Scientist: The target is a beta-lactamase hydrolase-like protein with a phosphatase-like domain, from unclassified Xanthomonadaceae. The site is mostly loops and helices, and the design is an 83-residue minibinder.

Target sequence: MNVSIPVFNPRQGVYSAGQPAAQDWQVFAASGITTVVNMRGPDELGGRDERAEVNAAGMKYLELPIVDGSAINADNAARLQQLLQDADGPVLLHCGSANRAGGLLALMAALNEGQAHAAALEFGRKAGMKSTEAAVQAALATHCNQAEQRC

Starting binder: NLGFKSPKIRRLLRKLLKSKNPRVRWRADQIIRYAKQRNPKAVAKQVRKLLRVVKKDPKLRRKIIRYFRKYFIKHKLSLRLLQ

Backbone model:
């Protein structure tokens, strides 16, 4: 995929990336992506009308702000799974560097898809998870205590 | 087995995973993923979305409906969802 930034593809139809340039959206659309989920907070976009850019390329634009590690939690993992379930086709998750996208994907894989934690973490690493892994581990520990699930 | 014991469903899903239409491939992947999670309500939701994606292909729509009917009955899902 010839875009201005690194793109991760940890599973068929699921992509993660940092911040796309305006010209990248047409390449994403041509690759079959139907939906963009922006995980950056509104203060991170520098005044760009990213929704207008994505919509002009023919893709749907959704927001799921993950502004710090506390937002990598069970509620947002469930929201991510719902967005994927409802999507019309392949999805691009983007933040500043894919770190947050990879972290939330890992948490979703563990909590909502029932994957073993080691497999879920590897999935997140393939999606760009770096420093957010600590937040994922904390959220997994919290969920296990509240749900009394084997961890 | 792609999350299904039915050979007809498995053959259909293998074909759909190779479709030139990325929306069809996405639906096939989602059907398999929720079947492996043993979530028949989510499978049914994905089958309904697949039927919408292929709404202009009556032969394929009829095949999907025919192959998934027993699955819907087995899991006590409304057959109205297969329209």

Colleague: The binder's second and third helices face a surface that includes the target's R11, Q12 and the stretch from L84 to V91. Every structure here, and every gain or loss in binding, is a computational estimate rather than a measurement.

Scientist: Round one is P22V+R25Q+A42Y. In the binder's second helix, P22 rests on target G32 and P90, and R25 grazes Q12. A42, in the third, grazes Q85. What does this do to binding?

Colleague: It weakens predicted binding, and no reliable pose emerges. With three mutations together, the cause can't be assigned.

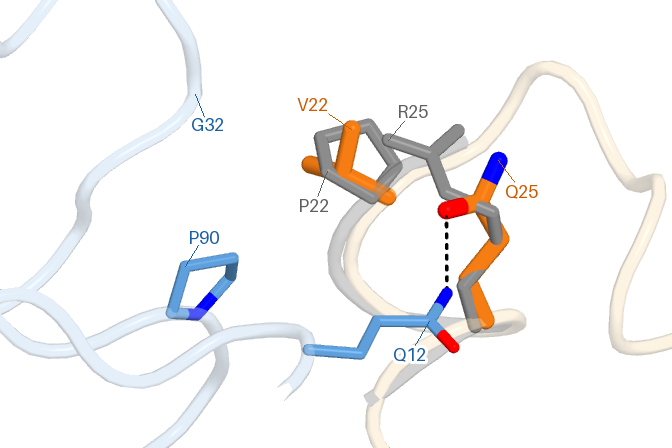
P22V and R25Q are shown near target Q12, G32 and P90, with old side chains gray, new ones orange and target residues blue. Here and below, any dashes link polar atoms that lie close in one sampled model; a bond that most other predictions lack is treated as absent in the text.

Scientist: Binder K49, in the third helix, only brushes target Q85 and D86. After K49N, does the binder attach better?

Colleague: No, it's predicted to attach far less well, with no dependable placement. Such light contacts don't explain that, though losing a positive charge near the acidic D86 may contribute.

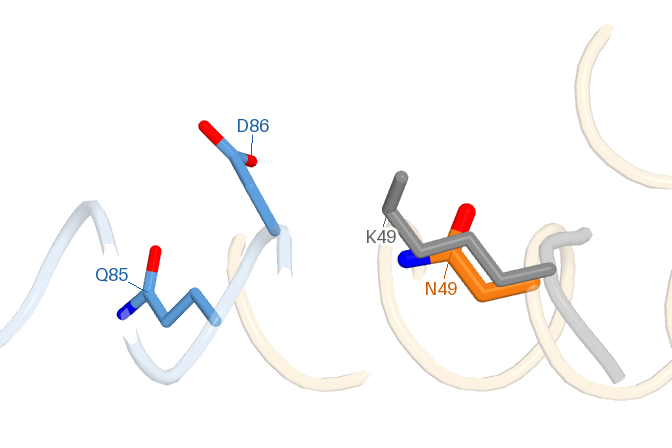
K49N is shown with target Q85 and D86.

Scientist: P22A changes only the proline lying against target G32 and P90. Does it improve binding, or is it a liability?

Colleague: It's a predicted liability, and the pose is uncertain. Proline's rigid ring may fit that patch or shape the binder's backbone in a way alanine can't.

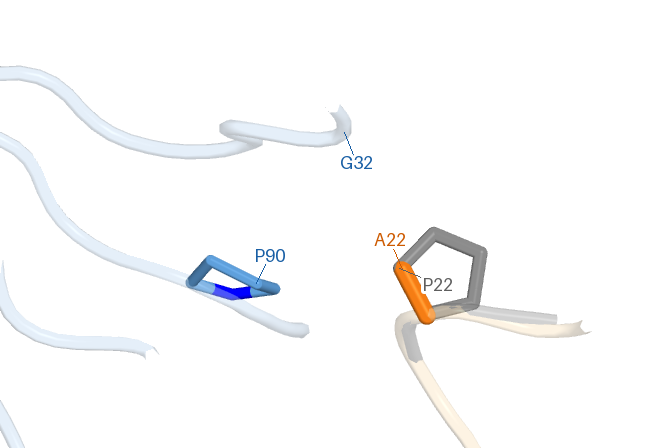
P22A is shown with target G32 and P90.

Scientist: What does K49P do, replacing that lysine at the edge of target Q85 and D86?

Colleague: It weakens modelled binding. P49 makes no lasting contact. Binder R27 gains a salt bridge to target D88, but binder K45 loses its hold on Q85 and D86. Proline may disturb the third helix, though that doesn't explain why asparagine fares worse.

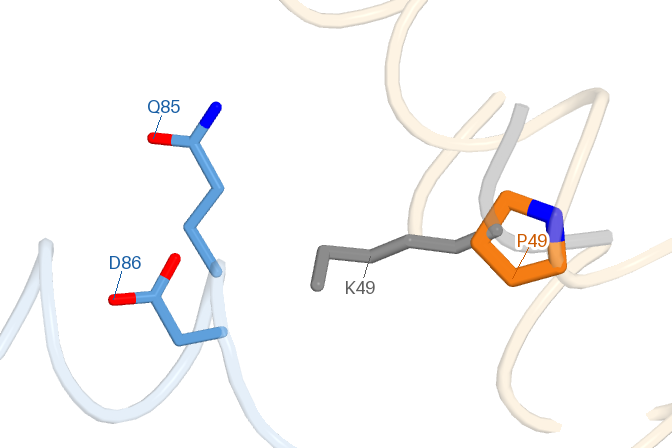
K49P is shown with target Q85 and D86.

Scientist: L17, in the binder's first helix, just reaches target Q12. Does the binder attach better after L17I?

Colleague: No, it's expected to attach less well, and its position is unresolved. Isoleucine branches close to the backbone and may suit the helix less, but the contacts offer little explanation.

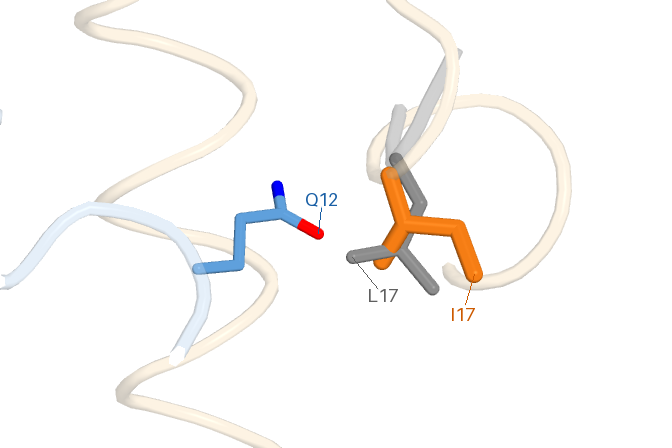
L17I is shown with target Q12.

Scientist: Next is P22A+R23S+K49Q. Binder P22 meets target G32 and P90, R23 leans on T34, and K49 skims Q85 and D86. Improvement or liability?

Colleague: A large predicted liability, with no trustworthy pose. P22A already hurts alone, and removing two long, positive side chains may add to that. The starting design remains the running best.

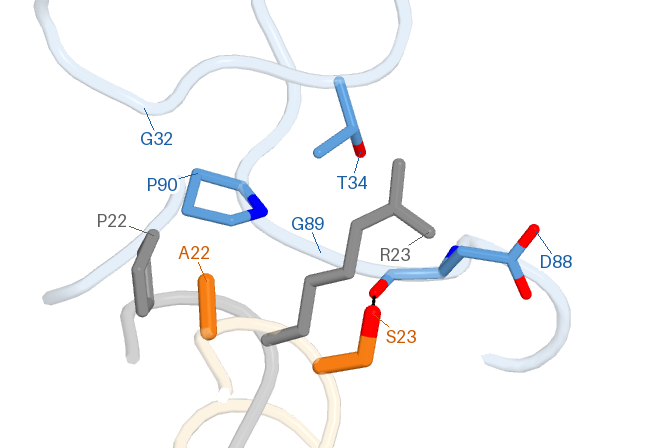
R23S and P22A are shown with target G32, T34, D88, G89 and P90.

Scientist: Binder R33, in the second helix, lies against target R11, putting two positive charges close together. What does R33D do to binding?

Colleague: It greatly weakens predicted binding, leaving no convincing pose. An opposite charge looks attractive, but aspartate may be too short to pair well, and it tends to destabilize helices.

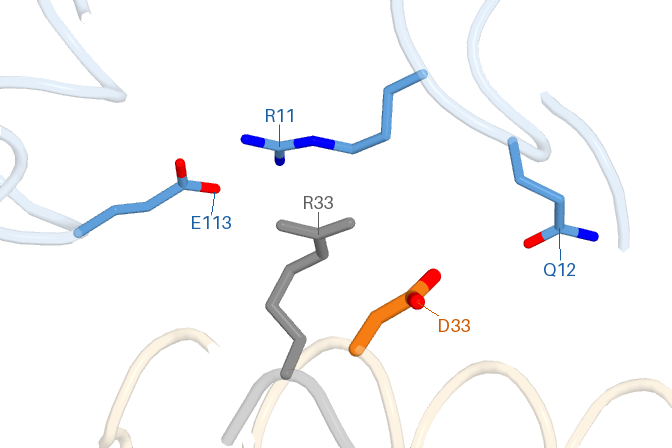
R33D is shown with target R11, Q12 and E113.

Scientist: R33E replaces the same arginine beside target R11 with glutamate. Does the binder attach better than before?

Colleague: Yes, it's predicted to attach far better, and this becomes the running best. E33 lies along R11 and forms a salt bridge with it. Being one carbon longer than aspartate probably lets it turn repulsion into attraction while keeping the packing.

Elsewhere, binder W26 now touches target D88, binder R27 forms a salt bridge with D88, and binder D29 hydrogen-bonds to Q12. The binder's P22 and R23 lose their packing contacts.

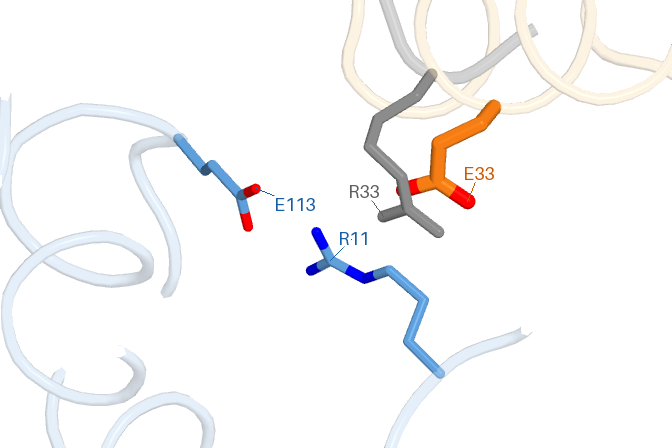
R33E is shown with target R11 and E113.

Scientist: On that design comes R27K+E33R+V53I. Binder R27 hydrogen-bonds to the target's A87 backbone and pairs with D88, E33 pairs with R11, and V53, in the third helix, has no stable contact. Improvement or liability?

Colleague: A large liability in the predictions. K27 keeps the backbone bond but touches D88 without a salt bridge, R33 again faces a like charge, and I53 grazes D88. Binder P22 and R23 regain their packing, while W26, D29 and Q37 each lose an interaction. The two missing salt bridges are plausible causes, though this round can't separate them.

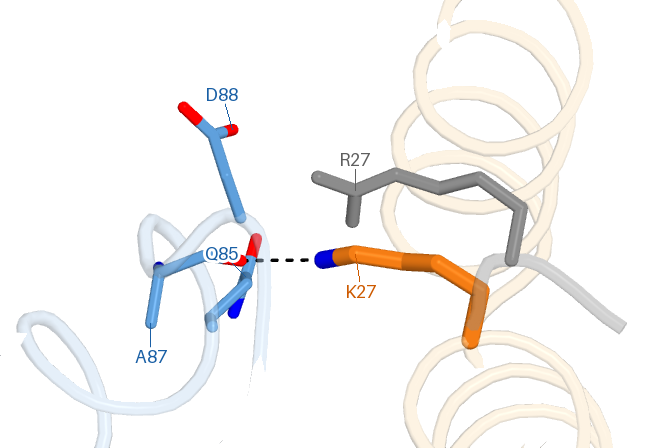
R27K is shown with target Q85, A87 and D88.

Scientist: N39 sits in a binder loop, in faint contact with target Q81 and Q85. What does N39P do?

Colleague: It sharply weakens computed binding, and no clear pose remains. Proline restricts the backbone, so it may distort the turn that positions the two contacting helices.

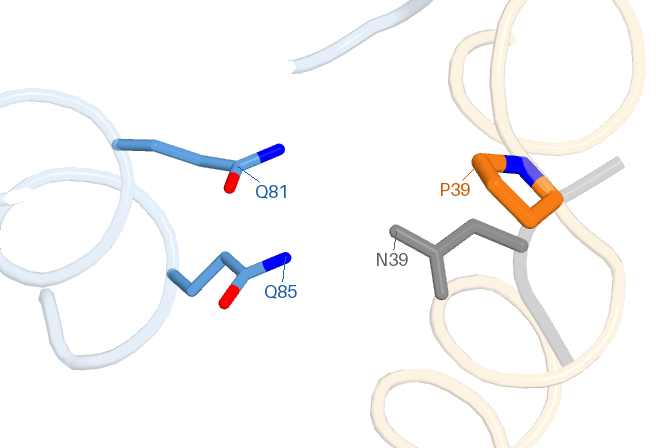
N39P is shown with target Q81 and Q85.

Scientist: Now R27K comes alone, replacing the arginine that holds target A87 and D88. Does the binder attach better?

Colleague: No, it's predicted to attach much less well. Lysine keeps the A87 backbone bond but loses the D88 salt bridge. Arginine's broad, branched tip can probably serve both partners at once, where lysine's single amino group can't.

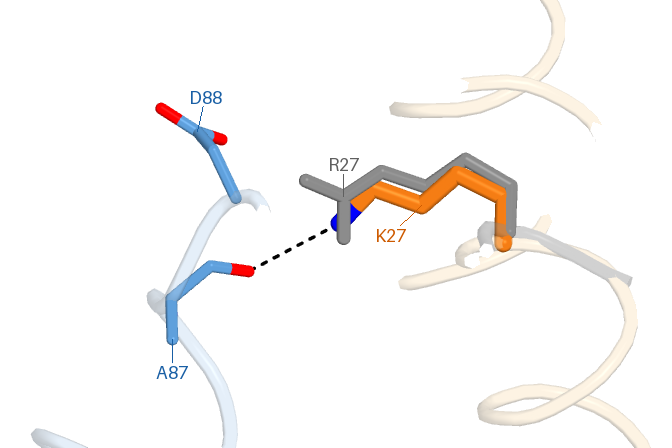
R27K is shown with target A87 and D88.

Scientist: Binder K45, in the third helix, rests on target Q85 and forms a salt bridge with D86. Does K45W improve binding, or is it a liability?

Colleague: It's a modelled liability. Tryptophan still covers Q85 and hydrogen-bonds to D86, but that neutral bond seems a poor substitute for the charge pair.

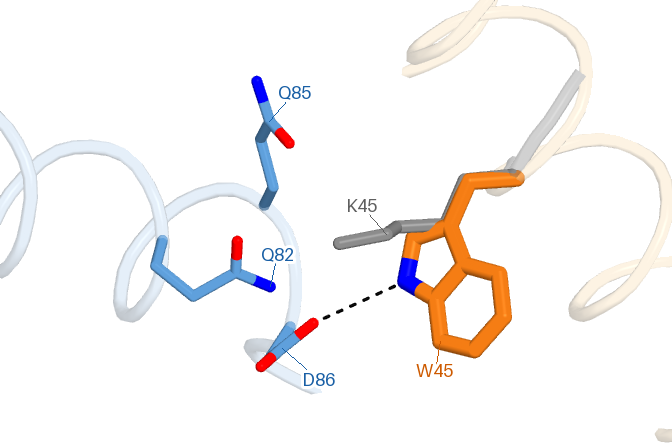
K45W is shown with target Q82, Q85 and D86.

Scientist: What does Y34L+Q37Y+K45I do? Binder Y34 lies on target Q85, Q37 touches and hydrogen-bonds to E113, and K45 engages Q85 and D86.

Colleague: It greatly weakens predicted binding, and the binder can't be placed reliably. Greasier side chains probably suit this polar surface badly, but no single mutation can be blamed.

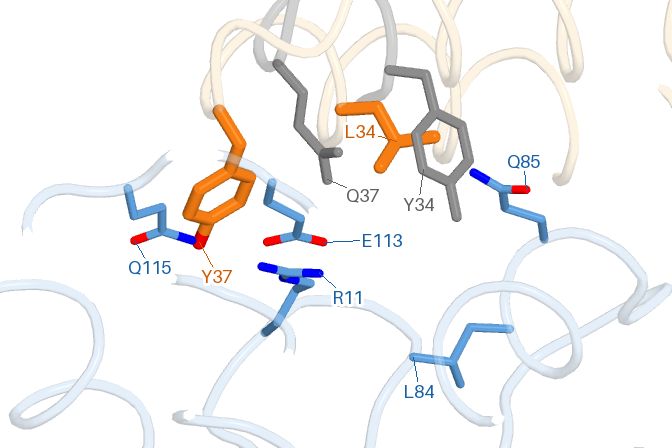
Q37Y and Y34L are shown with target R11, L84, Q85, E113 and Q115.

Scientist: E33Y replaces the binder glutamate paired with target R11. Does the binder attach better afterward?

Colleague: No, it's expected to attach less well. Tyrosine touches and hydrogen-bonds to both R11 and E113 on the target, but those contacts apparently don't repay the lost salt bridge. The running best still carries only R33E.

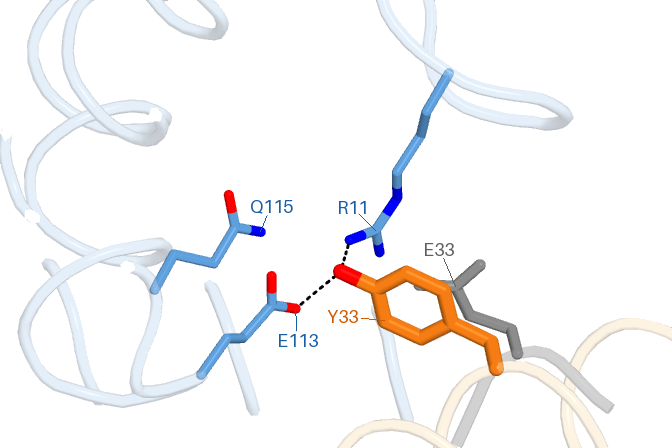
E33Y is shown with target R11, E113 and Q115.

Scientist: Binder D29, in the second helix, hydrogen-bonds to target Q12. Is D29E an improvement or a liability?

Colleague: It improves predicted binding and joins R33E in the running best. E29 keeps the hydrogen bond and also settles against Q12. The longer side chain probably fits more closely, and glutamate generally suits helices better.

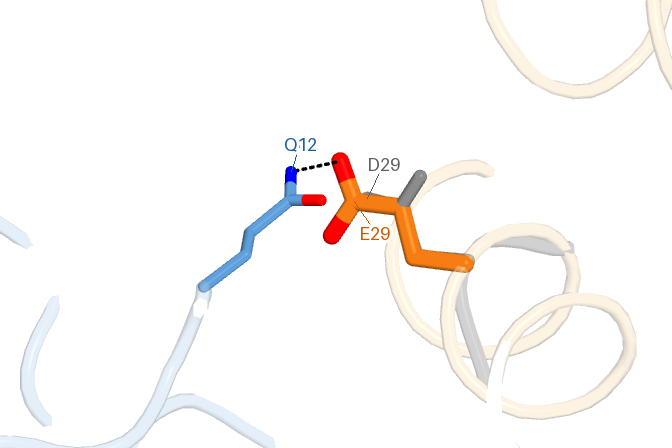
D29E is shown with target Q12.

Scientist: Next is W26F+R27Y+E33R. Binder W26 lies on target G13, D88, G89 and P90 and hydrogen-bonds to the A87 backbone. R27 holds A87 and D88, and E33 pairs with R11. What does this do to binding?

Colleague: It strengthens predicted binding and becomes the running best. F26 nestles against target G13, A87, G89, P90 and V91, while Y27 lies on D88 and hydrogen-bonds to its backbone. R33 is again close to the like-charged R11. Binder P22 regains target G32, and binder R25 touches and hydrogen-bonds to Q12, while E29 and Q37 lose their hydrogen bonds to Q12 and E113, respectively.

The two new rings may fit these glycine-containing loops well enough to offset the lost salt bridges. None of the mutations is isolated, though, so this doesn't show that restoring arginine helps.

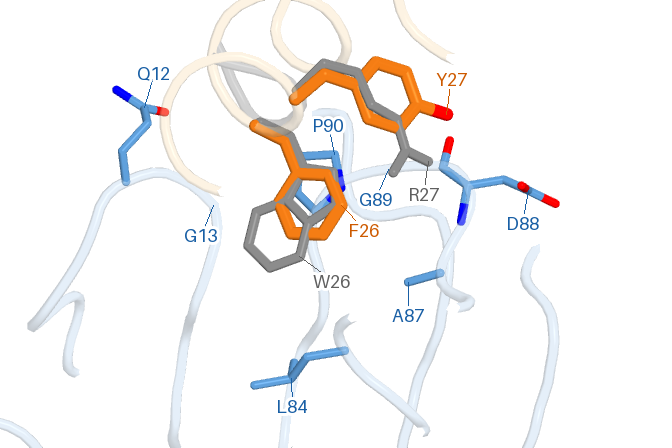
W26F and R27Y are shown with target Q12, G13, L84, A87, D88, G89 and P90, with the old binder laid onto the new pose.

Scientist: Which design is best overall?

Colleague: That one, which differs from the start by W26F+R27Y+D29E, since position 33 is arginine again. It's predicted to bind far better than the start, with a confidently modelled interface.

Final binder: NLGFKSPKIRRLLRKLLKSKNPRVRFYAEQIIRYAKQRNPKAVAKQVRKLLRVVKKDPKLRRKIIRYFRKYFIKHKLSLRLLQ

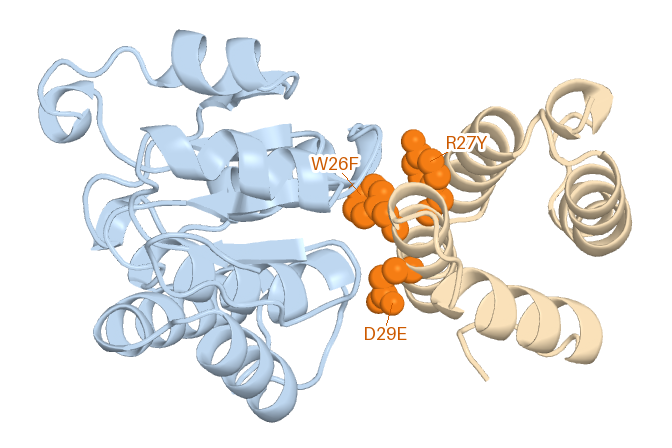
The final complex has the target in pale blue and the binder in pale orange, with side chains that differ from the start as orange spheres.

Scientist: So what does this target want from a binder?

Colleague: The predictions favor a second helix with an aromatic ring at position 26, against target G13, G89 and P90. Position 27 should engage target D88, as arginine does alongside W26 or tyrosine alongside F26. They also favor a glutamate within reach of target R11. Binder E33 supplies that salt bridge earlier, and E29 supplies it in the final design, which may be why R33 is tolerated.

On the third helix, they favor lysines at 45 and 49. In the final design these pair with target D86 and D88, respectively, and K49 also bonds to the target's backbone from Q85 to A87. Binder P22, Y34 and Q37 look worth keeping too. The predictions disfavor lysine at 27, aspartate at 33, isoleucine at 17, proline at 39 or 49, and hydrophobic replacements facing the target's Q85 and D86.